Researcher: The target is a bacterial transcriptional activator domain-containing protein, or possibly one domain of it: MERFIHKKADPNEIPIIFVRDMNGNIQKKVSVNEWNNQYSPASLDLLEIKLYRQALTYYSEQNYEKAIDLLKFLIQQTGYTHFEYIERLATIYRKIEEPTKEYQLLASVLASAELIGIPTGLIRKMERRINQLKTSF

The starting design is a 93-residue minibinder: DDDFEFEIKKKFDTKGAKIEKESYRIEVDGIELDIDIITLIYPDNIAILFIRIKNKKNGKILSITEVPVKEKDLKKLKKIVLFSAIEYVLKNQ

This is the structural model for those sequences.
């Protein structure tokens, strides 16, 4: 990559995406708005669904390593807002007898609960499961 | 075999910046992808988001995306740029 001169962004400018080749040379310079017009919100939702369906396929094939990889990616990139992904991952950890990983997942979700607006019923469900896991240690 | 952070440090003045790193391995459409994300966060609330996507099997770099952004916009733009970069890679295979 070429050395960048650090410049402060103009507060009125739209963010710019630089696409670089393997040598660091700029091949494409596109506004975020222009980039988003090529990849509509609907097409990004379809990719997210595709990744989740692939995770379920790996789960059904008992390929838990690859299912976990996809679910961790999805959970992180959606900011813990899709509780189905969290429940699926917790279920996998339970099935493969990894109670420490299940505990760590649920604890991380509860630590973020206020910011992401988790429904109270789900909070209580996760708290019950955490308490069960503590008695098993 | 992976020195993405090292290459960034060779090309950028990272003095005073926080460096955040994430790595993911996913398989989609029969292609195993290594995704490395490095975020430089400077004290003046400017950030630079770097996303490198590689084919895991052959080590070939499929894309590198760089986005200078205000720190406050980082979380929102990261998902958009990352998912778009994955779609770009998948379309060009």
């Amino acid at each position: 990559m070429e050395r960048f001169i650090h410049k402060k962004a103009d507060p009125n400018e739209i963010p710019i995406i630089f696409v670089r080749d393997m040598n660091g040379n700029i091949q494409k310079k596109v506004s975020v708005n222009e980039w988003n017009n090529q990849y509509s919100p609907a097409s990004l939702d379809l990719l997210e669904i595709k990744l989740y369906r692939q995770a379920l396929t790996y789960y059904s094939e008992q390929n838990y390593e690859k299912a976990i990889d996809l679910l961790k990616f999805l959970i992180q990139q959606t900011g813990y807002t899709h509780f189905e992904y969290i429940e699926r991952l917790a279920t996998i950890y339970r099935k493969i007898e990894e109670p420490t990983k299940e505990y760590q997942l649920l604890a991380s979700v509860l630590a973020s609960a206020e910011l992401i607006g988790i429904p109270t019923g789900l909070i209580r469900k996760m708290e019950r499961r955490i308490n069960q896991l503590k008695t098993s240690f | 075999d992976d020195d993405f952070e090292f290459e960034i440090k060779k090309k950028f003045d990272t003095k005073g910046a926080k460096i955040e790193k994430e790595s993911y391995r996913i398989e989609v459409d029969g292609i195993e992808l290594d995704i490395d994300i490095i975020t430089l966060i400077y004290p003046d609330n400017i950030a630079i988001l770097f996303i490198r996507i590689k084919n895991k099997k052959n080590g070939k770099i499929l894309s590198i995306t760089e986005v200078p952004v205000k720190e406050k916009d980082l979380k929102k733009l990261k998902k958009i740029v990352l998912f778009s970069a994955i779609e770009y890679v998948l379309k060009n295979q």

How does it sit?

Modeller: Every structure and binding verdict here is a prediction from a modelled interface, with nothing measured. The binder's first strand and second helix lie against the target's helices, around Leu47 and Phe73. Its fourth strand pairs with the target strand carrying Phe18 and Arg20.

Researcher: Were the binder to carry Tyr42 to Ile in strand 2, with Leu82 to Phe and Ile86 to Pro in helix 2, how would it fare?

Modeller: Likely far worse than the start, which remains the running best. Leu82 and Ile86 both rest on target Phe73, while Tyr42 has no steady partner. The variant cannot be placed reliably. Proline disrupts helices, making it a plausible culprit, though this step doesn't isolate it.

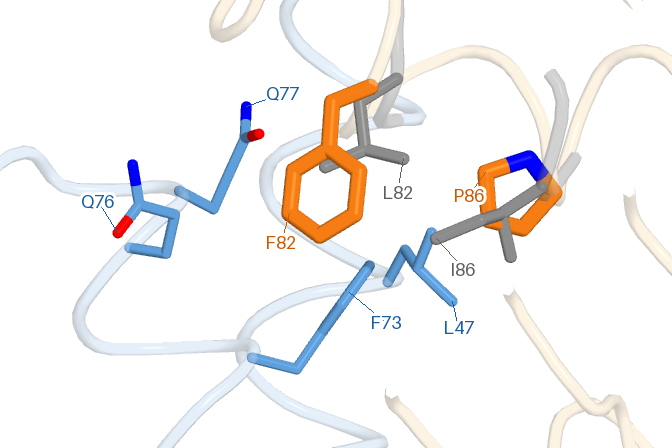
Leu82 to Phe and Ile86 to Pro near target Leu47, Phe73 and Gln77, with old side chains gray, new ones orange and target residues blue. Here and below, any dashes link polar atoms that lie close in one sampled model; the text follows the consensus of the predictions, so the two can differ.

Researcher: With Ile35 to Val in strand 2, Lys70 to Met in strand 4 and Leu82 to Ile, is binding stronger or weaker?

Modeller: Neither, by prediction, so none is kept. The shorter Val35 loses target Phe73, and Ile82 holds that ring but lets go of Gln77. Met70 adds target Ala9 to Pro11. Modest hydrophobic swaps seem tolerated.

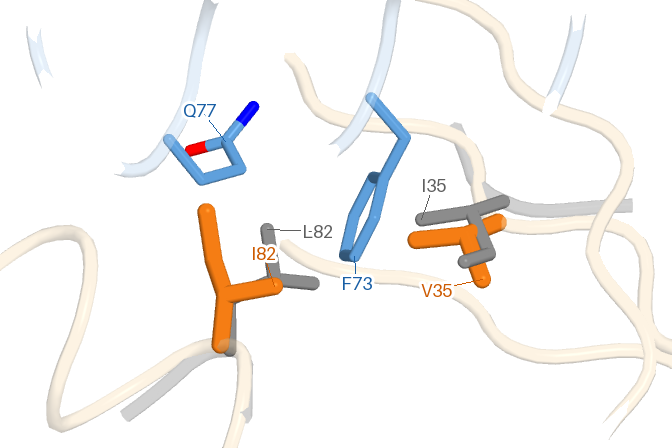
Leu82 to Ile and Ile35 to Val near target Phe73 and Gln77.

Researcher: How would you classify the effect of Arg25 to Lys in strand 1 with Ile35 to Lys?

Modeller: Predicted binding is greatly decreased, and both are dropped. Arg25 originally pairs with target Glu65 and Asp69, and Ile35 touches Phe73; now no dependable arrangement emerges. Lysine preserves the charge at 25, so I suspect the new charge at hydrophobic position 35.

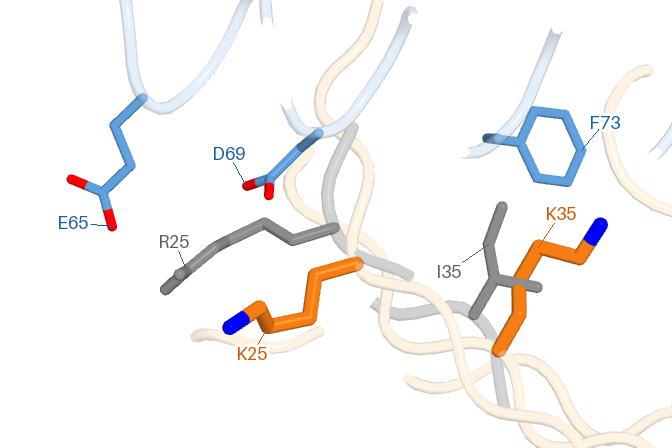
Arg25 to Lys and Ile35 to Lys near target Glu65, Asp69 and Phe73.

Researcher: How would Tyr42 to Leu fare with Leu77 to Met in helix 2?

Modeller: Likely on par with the running best, which stays. Position 42 still has no lasting partner, and the flexible Met77 trades target Pro15 for Val32, one nonpolar contact for another.

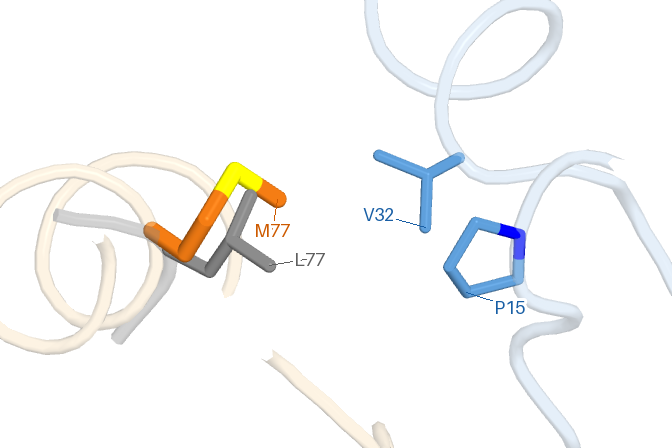
Leu77 to Met near target Pro15 and Val32.

Researcher: Stronger or weaker with Ile8 to Tyr in helix 1, Ile61 to Val in a loop, and Ile86 to Val?

Modeller: Comparable in the model, so nothing carries forward. Neither residue at 8 engages the target steadily. Val61 only grazes target Met22, and Val86 keeps Leu47 but loses Phe73. Backbone hydrogen bonds to target Phe18 and Arg20 also disappear, so the contacts don't readily explain the tie.

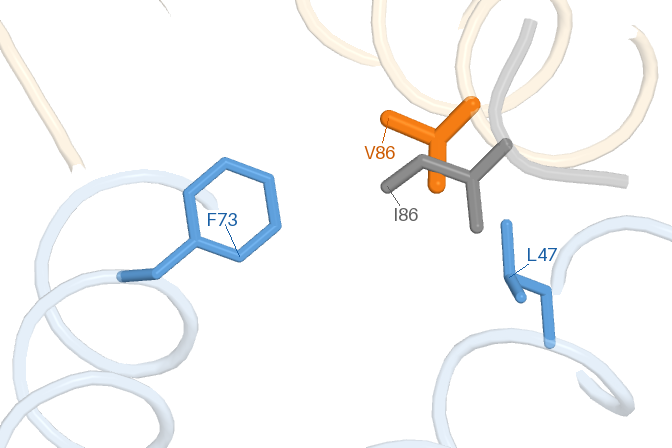
Ile86 to Val near target Leu47 and Phe73.

Researcher: What is the effect of Val28 to Asp in strand 1, Asp44 to Lys in a loop, and Tyr88 to Ile in helix 2?

Modeller: Predicted binding decreases, and the set is discarded. Val28 lies against target Lys50 and Leu51; aspartate forms a salt bridge with the former but abandons the latter. Lys44 loses target Lys8, while Ile88 settles against Tyr39. Lost hydrophobic cover or repulsion between the lysines could be responsible.

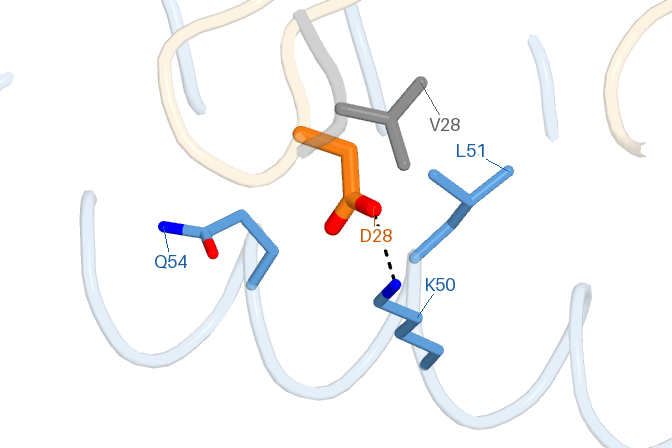
Val28 to Asp near target Lys50, Leu51 and Gln54.

Researcher: Were it to carry Asp44 to Gln and Ile86 to Met, how would it compare?

Modeller: Likely level, leaving the running best in place. Gln44 also loses target Lys8, so that contact looks dispensable. Met86 keeps Phe73 and reaches Leu51 instead of Leu47, suggesting that this patch accepts different aliphatic shapes.

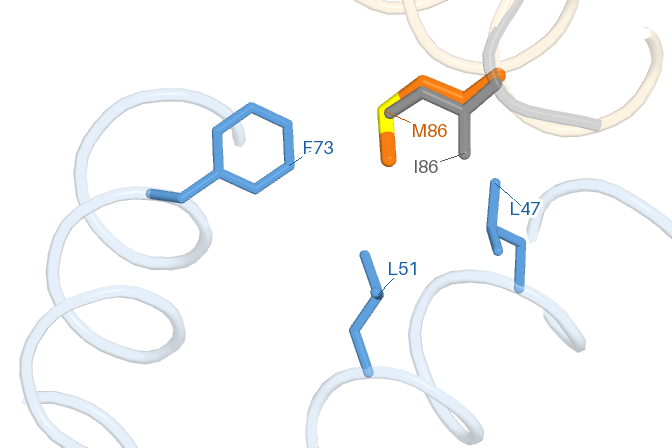
Ile86 to Met near target Leu47, Leu51 and Phe73.

Researcher: Would Phe12 to Tyr in a loop, Asp44 to Glu, and Phe83 to Tyr in helix 2 strengthen or weaken binding?

Modeller: Neither is expected, and none is retained. Tyr83 preserves the ring's contacts with target Leu47, Glu48, Phe73 and Gln77, adding Leu44 and a hydrogen bond to Glu48. Tyr12 leaves target Phe4 and Glu44 leaves Lys8, perhaps offsetting those additions.

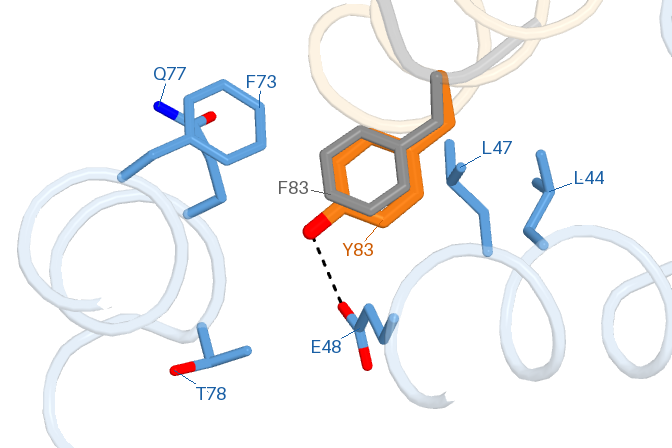
Phe83 to Tyr among target Leu44, Leu47, Glu48, Phe73 and Gln77.

Researcher: Classify Glu32 to Asp in strand 2, with Glu66 to Arg and Pro68 to Glu in strand 4.

Modeller: Predicted binding is unchanged, so they are set aside. Asp32 loses the salt bridge to target Lys66. Arg66 gives up backbone pairing with Phe18 and puts a positive charge beside its former salt-bridge partner, Arg20. Glu68 moves from Phe18 to His6. The contacts don't explain why this costs so little.

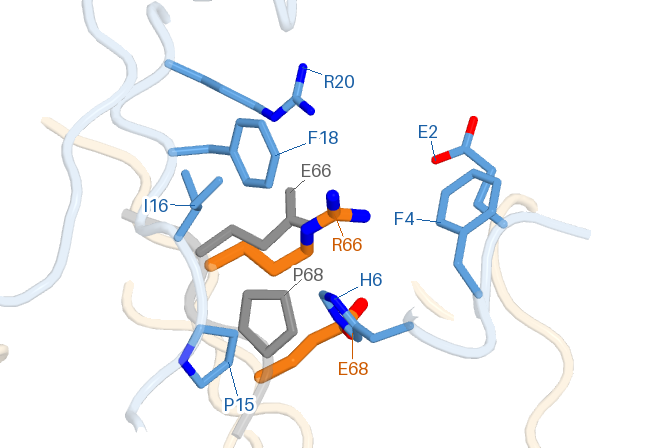
Glu66 to Arg and Pro68 to Glu near target His6, Phe18 and Arg20.

Researcher: How would Lys11 to His in helix 1 fare with Glu87 to Gln in helix 2?

Modeller: Likely on par, and neither is adopted. His11 loses target Met1 and just brushes Arg3. Gln87 keeps Tyr39 and the Ser43 hydrogen bond, adding Leu47 and a bond to Ser43's backbone. The negative charge at 87 appears unnecessary.

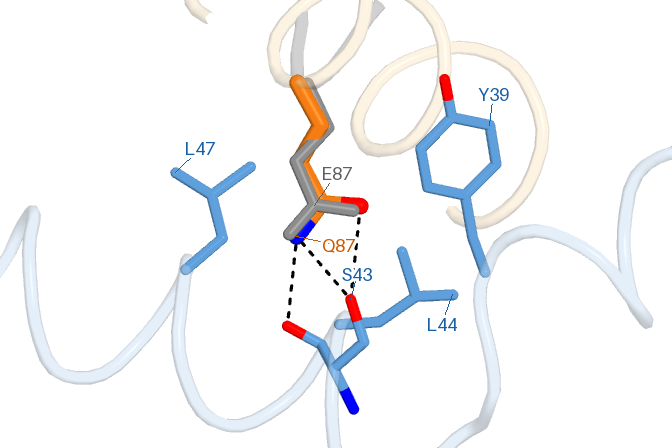
Glu87 to Gln near target Tyr39, Ser43 and Leu47.

Researcher: Stronger or weaker with Phe12 to Ile, Tyr24 to Phe in strand 1, and Glu32 to Asp?

Modeller: Comparable by prediction, so the start stands. Without the hydroxyl, Phe24 loses its hydrogen bond to target Gln77 but still covers Phe73 and Gln76, hinting that the ring matters more. Ile12 adds target His6 to Phe4, and Asp32 again misses Lys66.

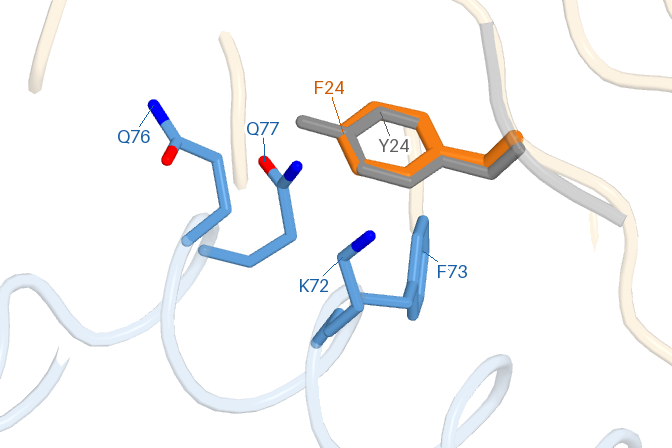
Tyr24 to Phe near target Phe73, Gln76 and Gln77.

Researcher: What is the effect of Thr65 to Leu in strand 4 with Glu87 to Ser?

Modeller: Predicted binding increases, and both enter the running best. Thr65 only skims the target strand, whereas leucine nestles against Ile17, Val19 and Trp35. The small Ser87 gives up target Tyr39 and the Ser43 hydrogen bond. Filling a hydrophobic patch is a plausible explanation, but the substitutions come together.

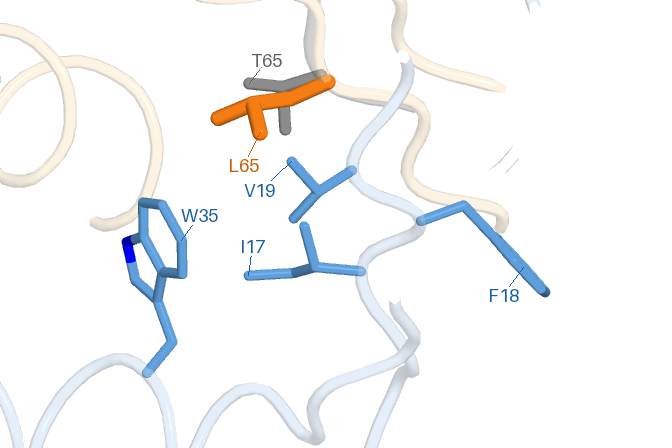
Thr65 to Leu near target Ile17, Val19 and Trp35.

Researcher: Were that design to carry Lys11 to Asn and Tyr88 to Lys, how would it fare?

Modeller: Likely no differently, so it stays as it is. Asn11 loses the hydrogen bond that Lys11 now makes to the backbone of target Asn23. Lys88 leaves Tyr39 and sits near the like-charged target Lys28. Neither lost contact looks essential.

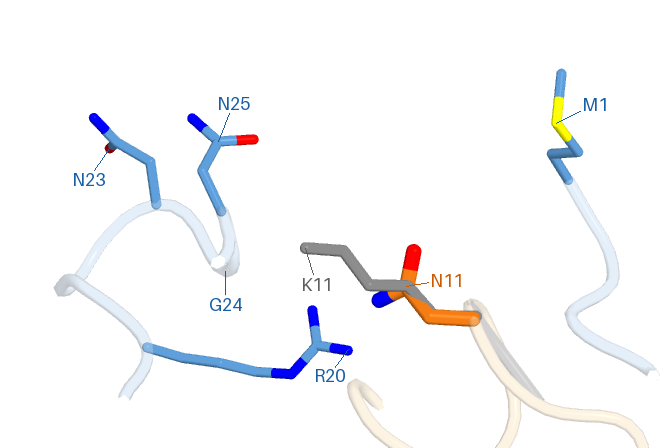
Lys11 to Asn near target Met1 and Asn23.

Researcher: Stronger or weaker with Lys11 to Leu, Leu65 back to Thr, and Glu66 to Lys?

Modeller: Neither, in the model, and none is kept. Leu11 loses target Asn23, and Thr65 exchanges the hydrophobic patch for Phe18. Lys66 pairs with target Glu13 instead of Arg3 and Arg20. The whole binder shifts, which may compensate, so this is no clean test of Leu65.

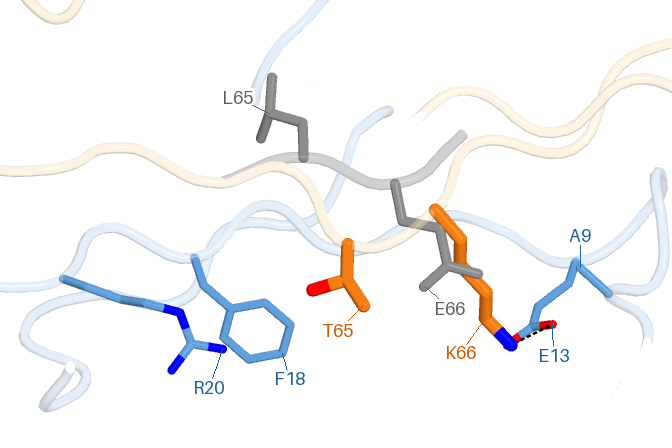
Glu66 to Lys and Leu65 to Thr near target Glu13, Phe18 and Arg20, with the old binder laid onto the new pose.

Researcher: Classify Asp36 to Asn in strand 2 with Pro68 to Tyr.

Modeller: Predicted binding is unchanged, and both are left behind. Position 36 has no steady partner either way. Tyr68 adds target Ala9 and Ile16 to proline's contact with Phe18, and forms a backbone hydrogen bond with Ile16. Binder Lys11 and Lys70 lose contacts, possibly cancelling the gain.

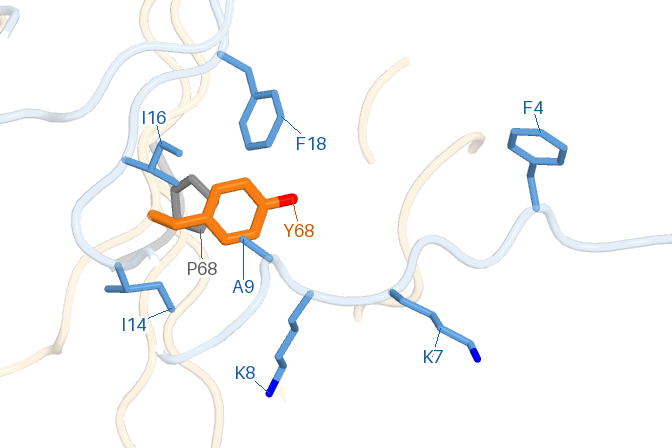
Pro68 to Tyr near target Ala9, Ile16 and Phe18.

Researcher: How would Tyr42 to Phe, Pro68 to His and Tyr88 to Lys fare?

Modeller: Likely better, and all three join the running best. Phe42 finds target Lys8, while Lys88 largely withdraws from Tyr39. His68 keeps Phe18, adds Lys8, Ala9, Ile14 and Ile16, and hydrogen-bonds to the backbones of Ala9 and Ile16. Unlike proline, it has a backbone NH to offer, but so does tyrosine. The wider grip on the target's N-terminal loop may be what counts, though no single substitution can take the credit.

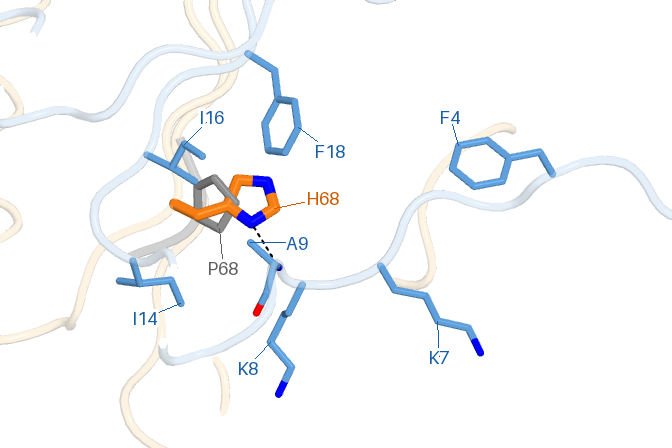
Pro68 to His among target Lys8, Ala9, Ile14, Ile16 and Phe18.

Researcher: Stronger or weaker with Asp29 to Glu in a loop, Ile46 to Phe in strand 3, and Leu65 to Ile?

Modeller: Comparable by prediction, so these are not kept. Glu29 preserves the salt bridge to target Lys50, and Phe46 adds Ala9 to Lys8 and Ile14. Ile65, branched closer to the backbone, holds Trp35 but loses Ile17 and Val19. The gains and losses may balance.

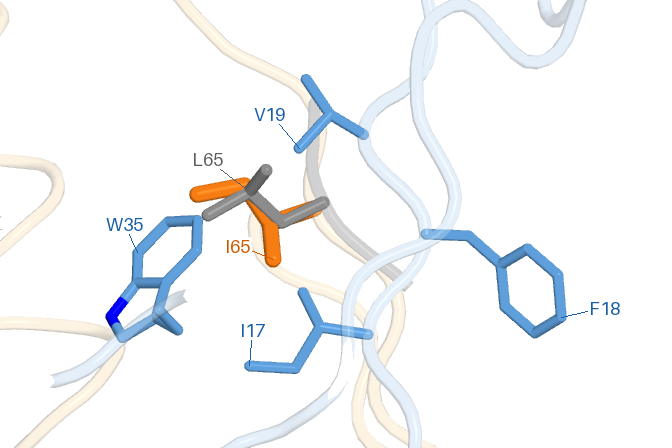
Leu65 to Ile near target Ile17, Val19 and Trp35.

Researcher: Which design is best overall?

Modeller: The one carrying Tyr42 to Phe, Thr65 to Leu, Pro68 to His, Glu87 to Ser and Tyr88 to Lys. It is predicted to bind far better than the start, with a confidently modelled interface: DDDFEFEIKKKFDTKGAKIEKESYRIEVDGIELDIDIITLIFPDNIAILFIRIKNKKNGKILSILEVHVKEKDLKKLKKIVLFSAISKVLKNQ

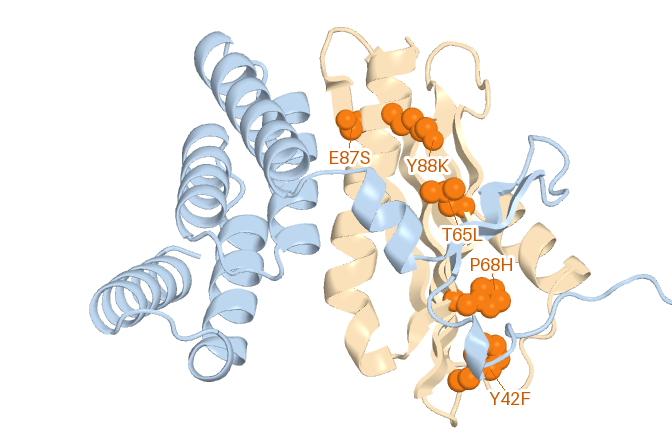
The final complex, with the target pale blue, the binder pale orange and side chains that differ from the start as orange spheres.

Researcher: What does this target want from a binder?

Modeller: The predictions favor hydrophobic cover around target Leu47, Leu51 and Phe73: rings at binder positions 24 and 83, and aliphatic side chains at 26, 28, 35, 82 and 86. Along the target strand, they favor backbone pairing from 64, 66 and 68, with Leu65 reaching Ile17, Val19 and Trp35, and His68 and Phe42 meeting the N-terminal loop. The evidence for those three comes from combined substitutions.

Positions 11, 32 and 87 look permissive, and extra contacts alone do not guarantee a predicted gain. The features most plausibly worth avoiding are proline within helix 2 and charge at the hydrophobic positions 28 and 35.